Researcher: The target is a DUF306 domain-containing protein from a Sphingomonadaceae bacterium, and the site is a stretch of its beta strands with the adjoining loops. The binder is a 76-residue minibinder.

Target sequence: MSATLLVGVLTAATTQPVEMVREYRADLEFVETDDGGVTRSMTRFAFPLDGGVIESPENLPGTVPMLTGTVTVDGAANMVASHMRLCRPDRSACEELARPELTFALGKSGTFYFAGPDFSVRLTLSPVED

Starting binder: MKKPPYDSLARFEYKGREFFLVRLGDFLLEAEYDEEKGDFVVEQAPGEGENASEEEKREVREKAREVLREYRRENQ

In silico complex, binder last:
Amino acid sequence: MSATLLVGVLTAATTQPVEMVREYRADLEFVETDDGGVTRSMTRFAFPLDGGVIESPENLPGTVPMLTGTVTVDGAANMVASHMRLCRPDRSACEELARPELTFALGKSGTFYFAGPDFSVRLTLSPVED
Amino acid sequence: MKKPPYDSLARFEYKGREFFLVRLGDFLLEAEYDEEKGDFVVEQAPGEGENASEEEKREVREKAREVLREYRRENQ
């Protein structure tokens, strides 16, 4: 299975040309554990690849986005590169938790997750099918 | 177009430590560079690829190390 994914398609050609993928969807889950219990924050949003920007919607008026960043498409390599900043949810200024960098093949999903003592986060960027 | 050697590579830093995630097909591999060993320590993330044979899992972990060694050389 593993080696097969790079050639896991039964044909040599992809079923969807990479230039047809125009949007990606971000699925972000943030979980915090402290003395008061477990708090879970989730957001899902779409962003266009040609806009160059990733920005999650604010959860509450006056709060900063949990996720901001840039996205670029390397057409020669058919790769997507992203550089992001993850901010603690529900704050009026960014309390930065991480700066994830995700590189993935255009048309494929990219996943980032981290499980630490204070919080865990999972981010998936996946293509939106036309 | 030539397919890349991986489906995705994530890099991030937390409290001074650098972590990597590499997706190779149905496998998601977690990694960190171990200075004492001079190489990446790679573990399979739970869930995906669990039905694969132990031989396939070893091969995938070695593939991820190769990918990460190349990444490190290109970014040194």

Modeller: However plausible they sound, all the structures and binding effects here are computed, not measured. Each step mutates the incumbent, the best binder so far. The first incumbent is the starting design, which cannot be placed on the target with confidence.

Researcher: Can S8Y be regarded as beneficial for engaging the target?

Modeller: No, it is predicted to be detrimental. A small serine in the binder's first strand becomes a bulky aromatic residue. Neither version has a reliable placement, so contacts cannot explain the drop.

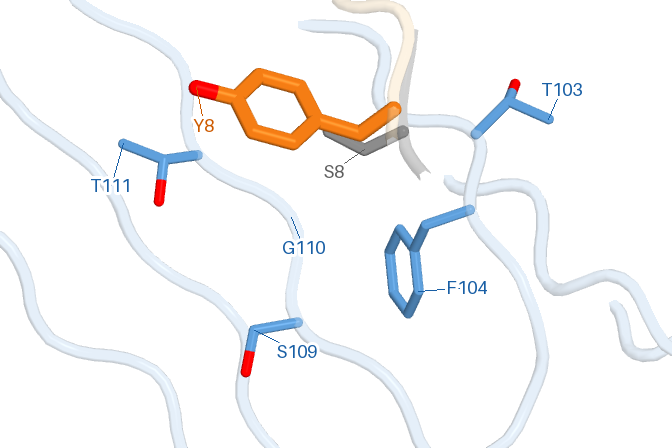
S8Y near target T103, F104 and T111, with the old side chain gray, the new one orange and target residues blue, as in all the close-ups. Only one of the repeated predictions is pictured each time, with dashes for its possible hydrogen bonds; the discussion ignores those that don't recur across predictions.

Researcher: Does E30F/V60I strengthen or weaken the complex?

Modeller: It weakens the modelled complex. The binder's third strand trades a negative charge for an aromatic ring, and its helix gains a slightly larger side chain. The added hydrophobic bulk leaves the binding mode unresolved.

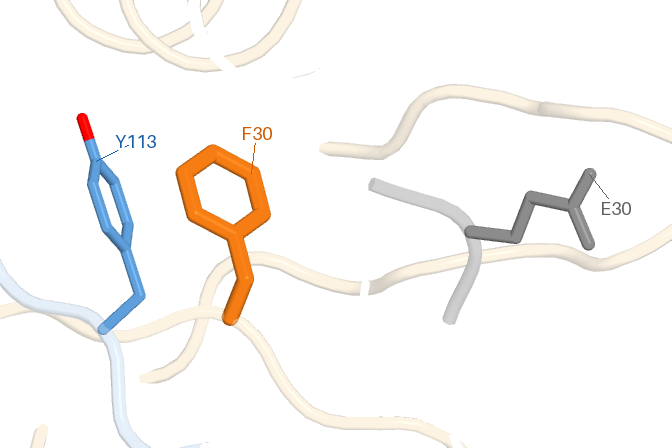
E30F near target Y113, with the old binder laid onto the new pose.

Researcher: How would you classify the effect of A10E/F12V on affinity: enhancing, neutral or detrimental?

Modeller: Detrimental, by prediction. The binder's first strand gains an acid and loses an aromatic ring. That may make it harder to bury, but there are no dependable contacts to support the idea.

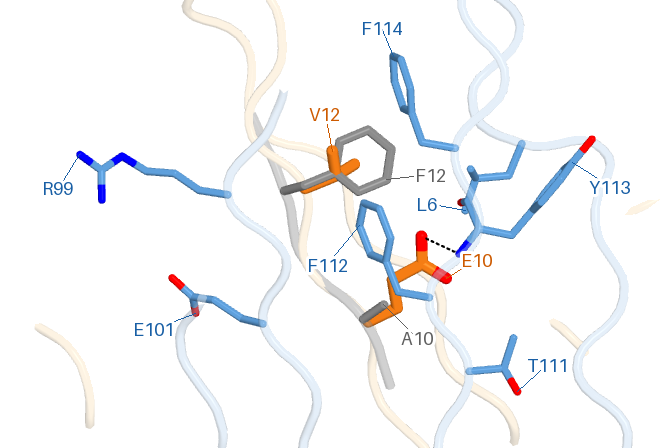
A10E/F12V near target R99, E101, F112 and F114.

Researcher: Is the interaction likely to be reinforced by Y14L?

Modeller: No, it is expected to be undermined. Leucine keeps hydrophobic character in the binder's first strand but lacks tyrosine's ring and hydrogen-bonding hydroxyl. With the placement still uncertain, the cause stays open.

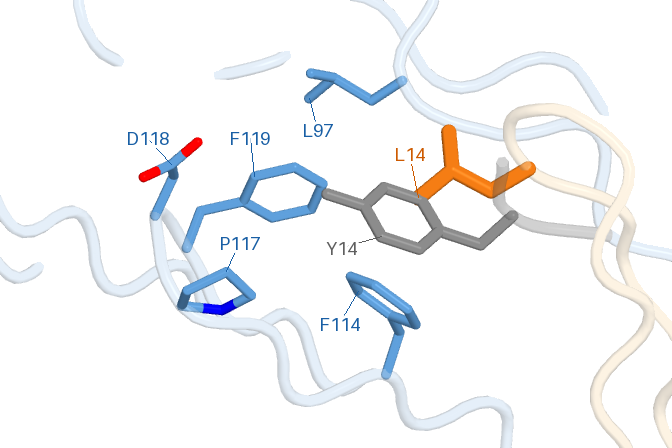
Y14L near target F114, P117, D118 and F119.

Researcher: If the binder carried L9M/F27Y, would its binding get stronger?

Modeller: No, predicted binding would weaken instead. Methionine brings a more flexible side chain to the binder's first strand, and tyrosine adds a hydroxyl to its third. No clear interface emerges to explain the loss.

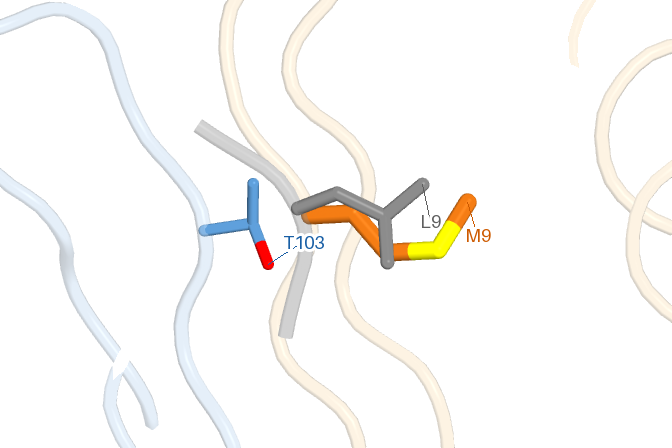
L9M beside target T103.

Researcher: L28I/A45F: good idea or bad idea for binding?

Modeller: Bad idea, as computed binding drops. The binder gains a beta-branched residue in its third strand and a large ring in a loop, yet still finds no definite seat. The starting design remains the incumbent.

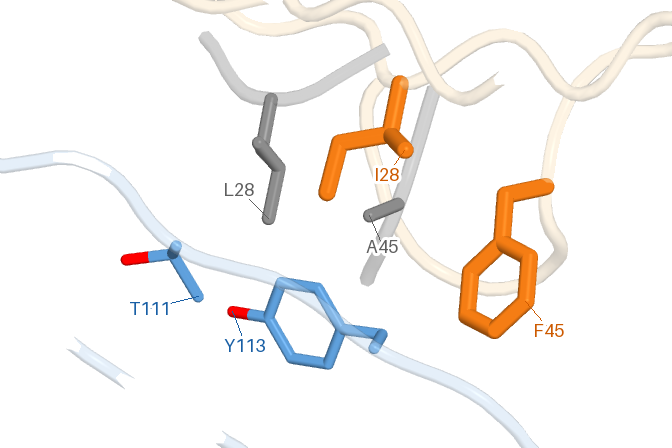
L28I/A45F near target T111 and Y113.

Researcher: Can L9V/A10V be regarded as beneficial for engagement?

Modeller: Yes, the predicted benefit is large, and this becomes the incumbent. The previously unplaced binder now docks through its first strand. Binder V9 hydrogen-bonds backbone to backbone with target T103, while binder V10 rests against target L102 and F112.

Valine branches close to the backbone and favors an extended strand, so the pair may prepare this edge for pairing with the target. Neighbors in a strand point to opposite faces, and binder V10 offers the target's hydrophobic patch more surface than alanine could. The mutations arrive together, so neither gets sole credit.

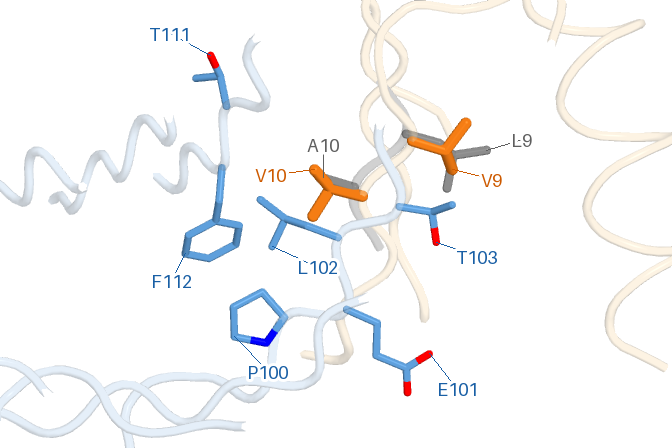
L9V/A10V near target E101, L102, T103 and F112.

Researcher: With those valines carried forward, does R23H strengthen or weaken the complex?

Modeller: It greatly weakens it in the prediction. Binder R23, in the second strand, only grazes target S109 and T111, yet with histidine the docking becomes uncertain. Arginine's reach or charge may matter, though such light contacts hardly explain so large a loss.

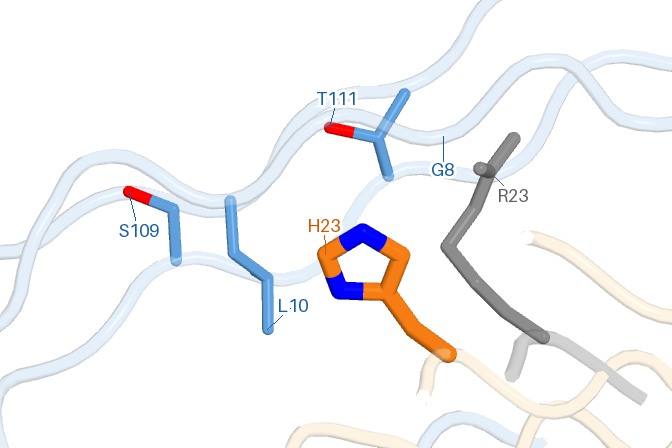
R23H near target S109 and T111.

Researcher: Is D7I/L28T enhancing, neutral or detrimental for affinity?

Modeller: Strongly detrimental, as modelled. Binder D7, in the first strand, pairs its backbone with target A105 and lies against target K108, whereas binder L28 has no consistent partner. The variant loses its defined placement. Isoleucine can still make backbone hydrogen bonds, so losing a short, acidic side chain beside lysine is a possible cause, though L28T may contribute.

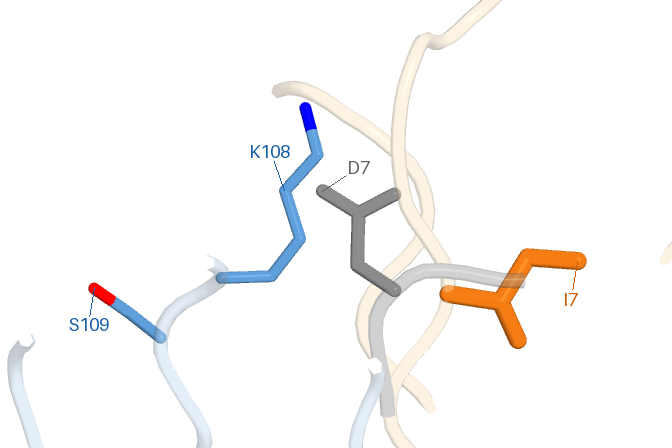
D7I near target K108 and S109, with the variant laid onto the earlier design's pose.

Researcher: Is L21F/L28G likely to reinforce the interaction?

Modeller: No, it is predicted to undermine it severely. Binder L21, in the second strand, sits against target F112 and Y113, and the variant no longer docks convincingly. Phenylalanine may crowd those rings, while glycine may loosen the binder's third strand. This step cannot separate the two effects.

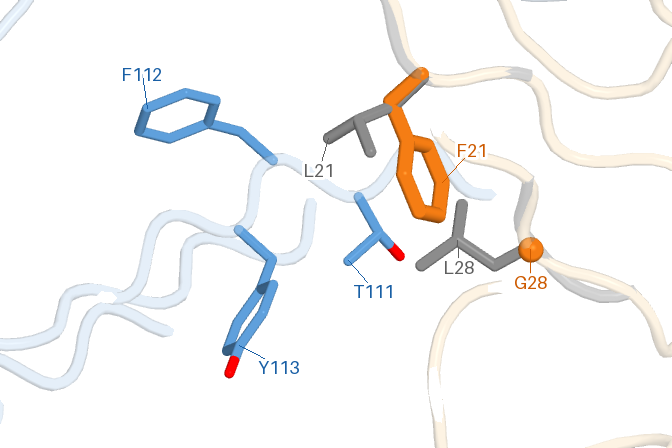
L21F/L28G near target T111, F112 and Y113, with the variant overlaid on the earlier design's pose.

Researcher: Would binding get stronger with D7E/G49S?

Modeller: No, it is expected to become much weaker. The contacts of binder D7 with target A105 and K108 give way to an uncertain arrangement. Glutamate keeps the charge, so its extra length may be the problem. However, binder G49, though without a regular target contact, may allow a loop shape that serine disfavors.

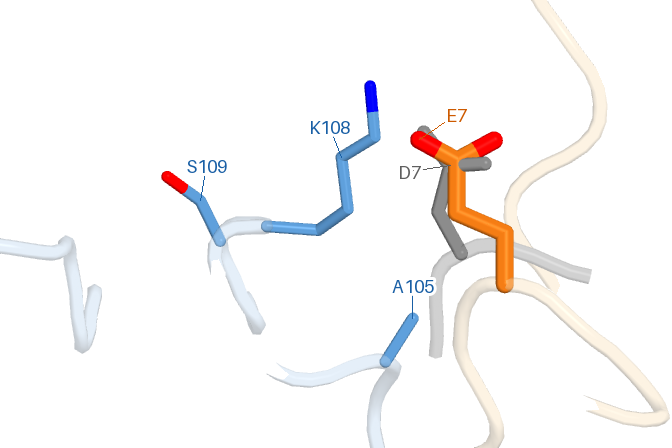
D7E near target A105, K108 and S109.

Researcher: What about M1V/S8Y, good or bad for binding?

Modeller: Bad, with a steep fall in predicted binding. Binder M1, at the chain's tip, only brushes target G75, A76 and N78, while binder S8 lies against target F104. The variant has no trustworthy placement. Tyrosine may be too large here, consistent with S8Y alone hurting the starting design, but M1V cannot be cleared.

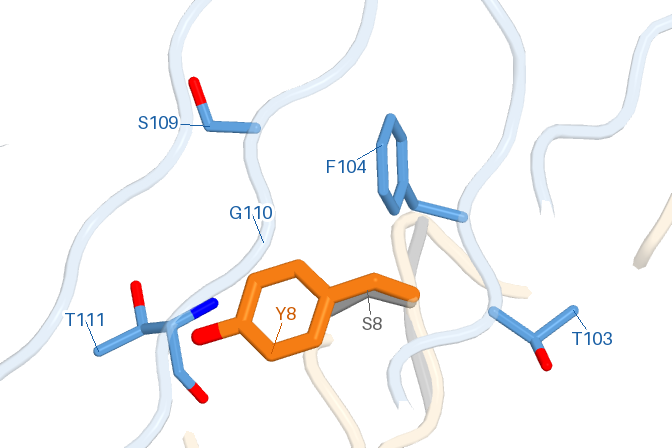
S8Y near target F104, G110 and T111, with the variant laid onto the earlier design's pose.

Researcher: Can K2Y/D7L be counted as beneficial?

Modeller: No, it is computed to be highly detrimental. Binder K2, in the opening loop, skims target A76 and A77, and binder D7 meets target A105 and K108. After the mutations, no contacts can be assigned reliably. Each replacement of that aspartate points toward keeping it, though each comes with another mutation.

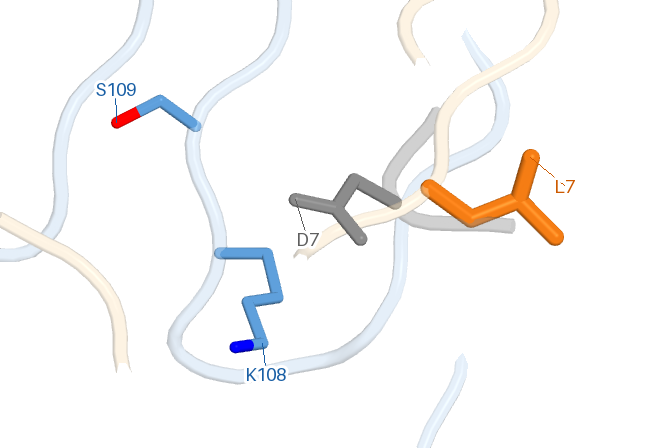
D7L near target K108 and S109, with the variant superimposed on the earlier design's pose.

Researcher: Does R11N make the complex stronger or weaker?

Modeller: Far weaker, by prediction. Binder R11, in the first strand, engages target E101 through backbone hydrogen bonding, packing and a salt bridge. Short, neutral asparagine cannot supply the salt bridge and is a poorer strand former, which may be why the docking loses definition.

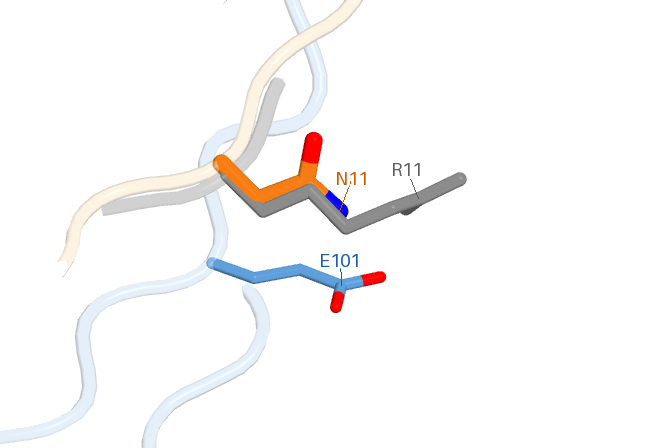
R11N beside target E101.

Researcher: And how would you classify R11Q: enhancing, neutral or detrimental?

Modeller: Sharply detrimental to modelled affinity. Glutamine is longer than asparagine and more comfortable in a strand, yet the binder again lacks a settled position. Together, these single mutations suggest that arginine's positive charge and reach toward target E101 matter, and that polarity alone is insufficient.

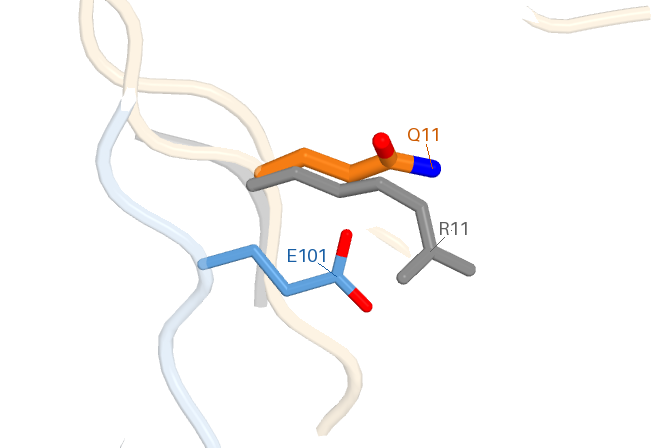
R11Q beside target E101, with the variant laid onto the earlier design's pose.

Researcher: Is the interaction likely to be reinforced by V10A/R23E?

Modeller: No, the prediction has it badly undermined, with no dependable docking. Alanine trims the binder side chain that meets target L102 and F112, and glutamate reverses the charge near target S109 and T111. Either could be responsible, so this does not isolate the value of binder V10. The incumbent still carries only L9V/A10V.

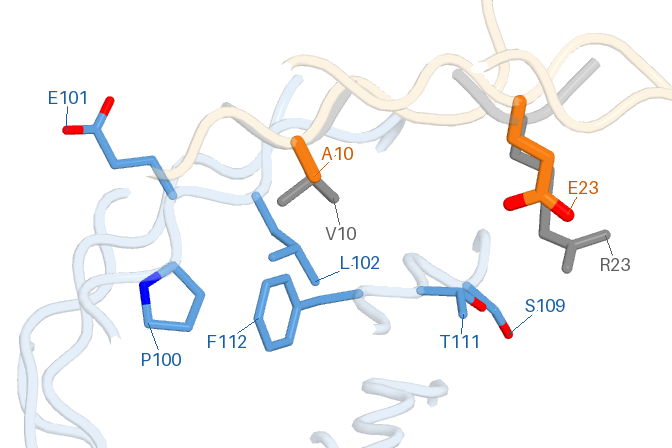
V10A/R23E near target L102, S109, T111 and F112.

Researcher: If the binder carried A45V, would it bind more strongly?

Modeller: Yes, predicted binding gets much stronger, making this the incumbent. Binder A45, in a loop, has no lasting target contact, but valine reaches target Y113, whose ring suits a compact hydrophobic partner.

Elsewhere, binder R23 gains a hydrogen bond to target T111, binder L28 settles against that same threonine, and binder E48 forms a salt bridge with target R122. The valine may help seat this whole side of the binder. The earlier A45F is bulkier, accompanies L28I and lacks the strand valines, so it is no clean test of size.

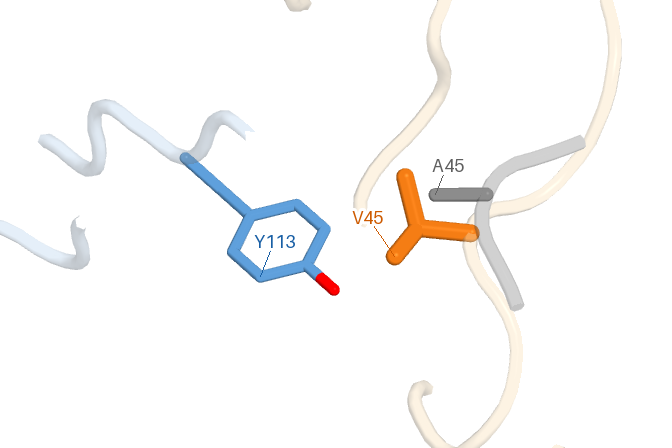
A45V beside target Y113.

Researcher: On that background, is L21V a good idea or a bad one?

Modeller: A good idea, since computed affinity rises, and the mutation is kept. Leucine in the binder's second strand touches target F112 and Y113, whereas valine retains only Y113. Meanwhile, binder S8 gains contact with target G110 and a hydrogen bond to the backbone of target T111, and binder F12 meets target F114. The shorter side chain may let the surfaces fit more closely, which also agrees with the loss for L21F/L28G.

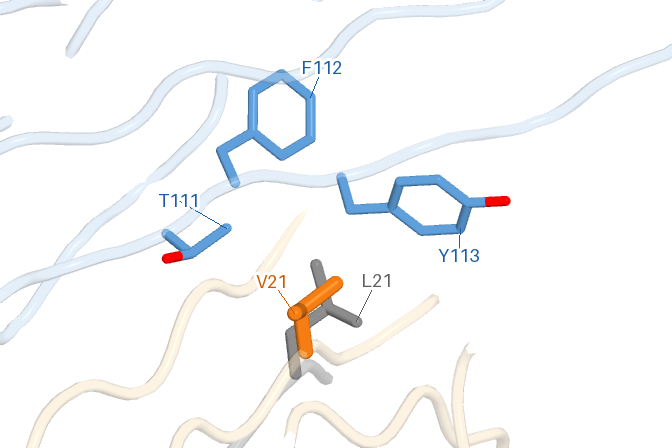
L21V near target T111, F112 and Y113.

Researcher: Can Y6L be regarded as beneficial for engaging the target?

Modeller: No, it is predicted to be very detrimental. Binder Y6, in the loop before the first strand, leans on target M79 and T103, and with leucine the placement becomes unreliable. Hydrophobicity alone seems inadequate here, perhaps because the broad, flat ring spans these residues better.

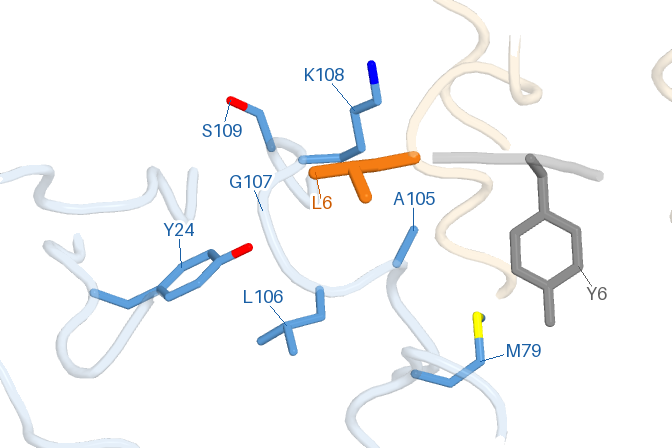
Y6L near target M79, A105 and K108, with the variant overlaid on the earlier design's pose.

Researcher: Which design comes out best overall?

Modeller: The one carrying L9V/A10V/L21V/A45V. It is predicted to bind far better than the start, with a confidently modelled interface.

Final binder: MKKPPYDSVVRFEYKGREFFVVRLGDFLLEAEYDEEKGDFVVEQVPGEGENASEEEKREVREKAREVLREYRRENQ

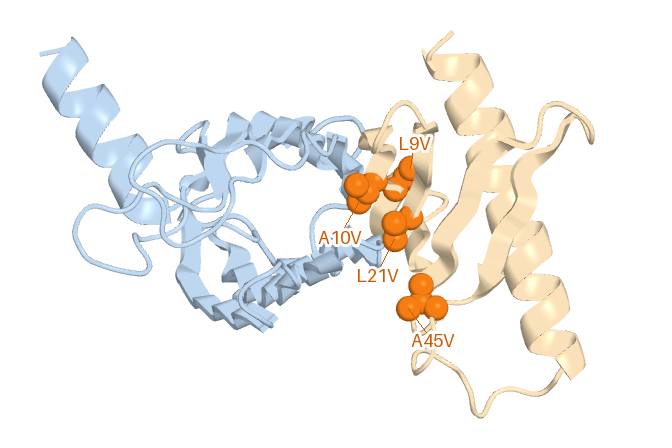
The whole final complex, with the target pale blue, the binder pale orange and the side chains that differ from the start as orange spheres.

Researcher: So what does this target want from a binder?

Modeller: The predictions favor a binder strand whose backbone at positions 7, 9 and 11 pairs with target A105, T103 and E101, respectively. Along it they favor valines at 9 and 10, the latter covering target L102 and F112, and arginine at 11 to complement target E101. Binder position 6 does better with tyrosine than leucine, and position 8 with small, polar serine than tyrosine. Aspartate at binder position 7 also looks preferable, on less direct evidence.

Farther along, binder F12 and Y14 lay their rings on the hydrophobic surface around target F114, while binder Y14 and K15 make polar contacts with target D118. Around target Y113, the predictions favor compact valines at binder positions 21 and 45, alongside binder L28. Binder R23 hydrogen-bonds to target T111 and binder E48 pairs with target R122, although that target arginine also lies close to the like charge of binder R23.

The predictions argue against neutral amides at binder position 11 and histidine at 23. More tentatively, because the mutations come in pairs, they discourage extra bulk at binder position 21 and glycine or threonine at 28. Overall, they favor modest hydrophobic adjustments around a paired strand, with its aromatic and charged contacts preserved.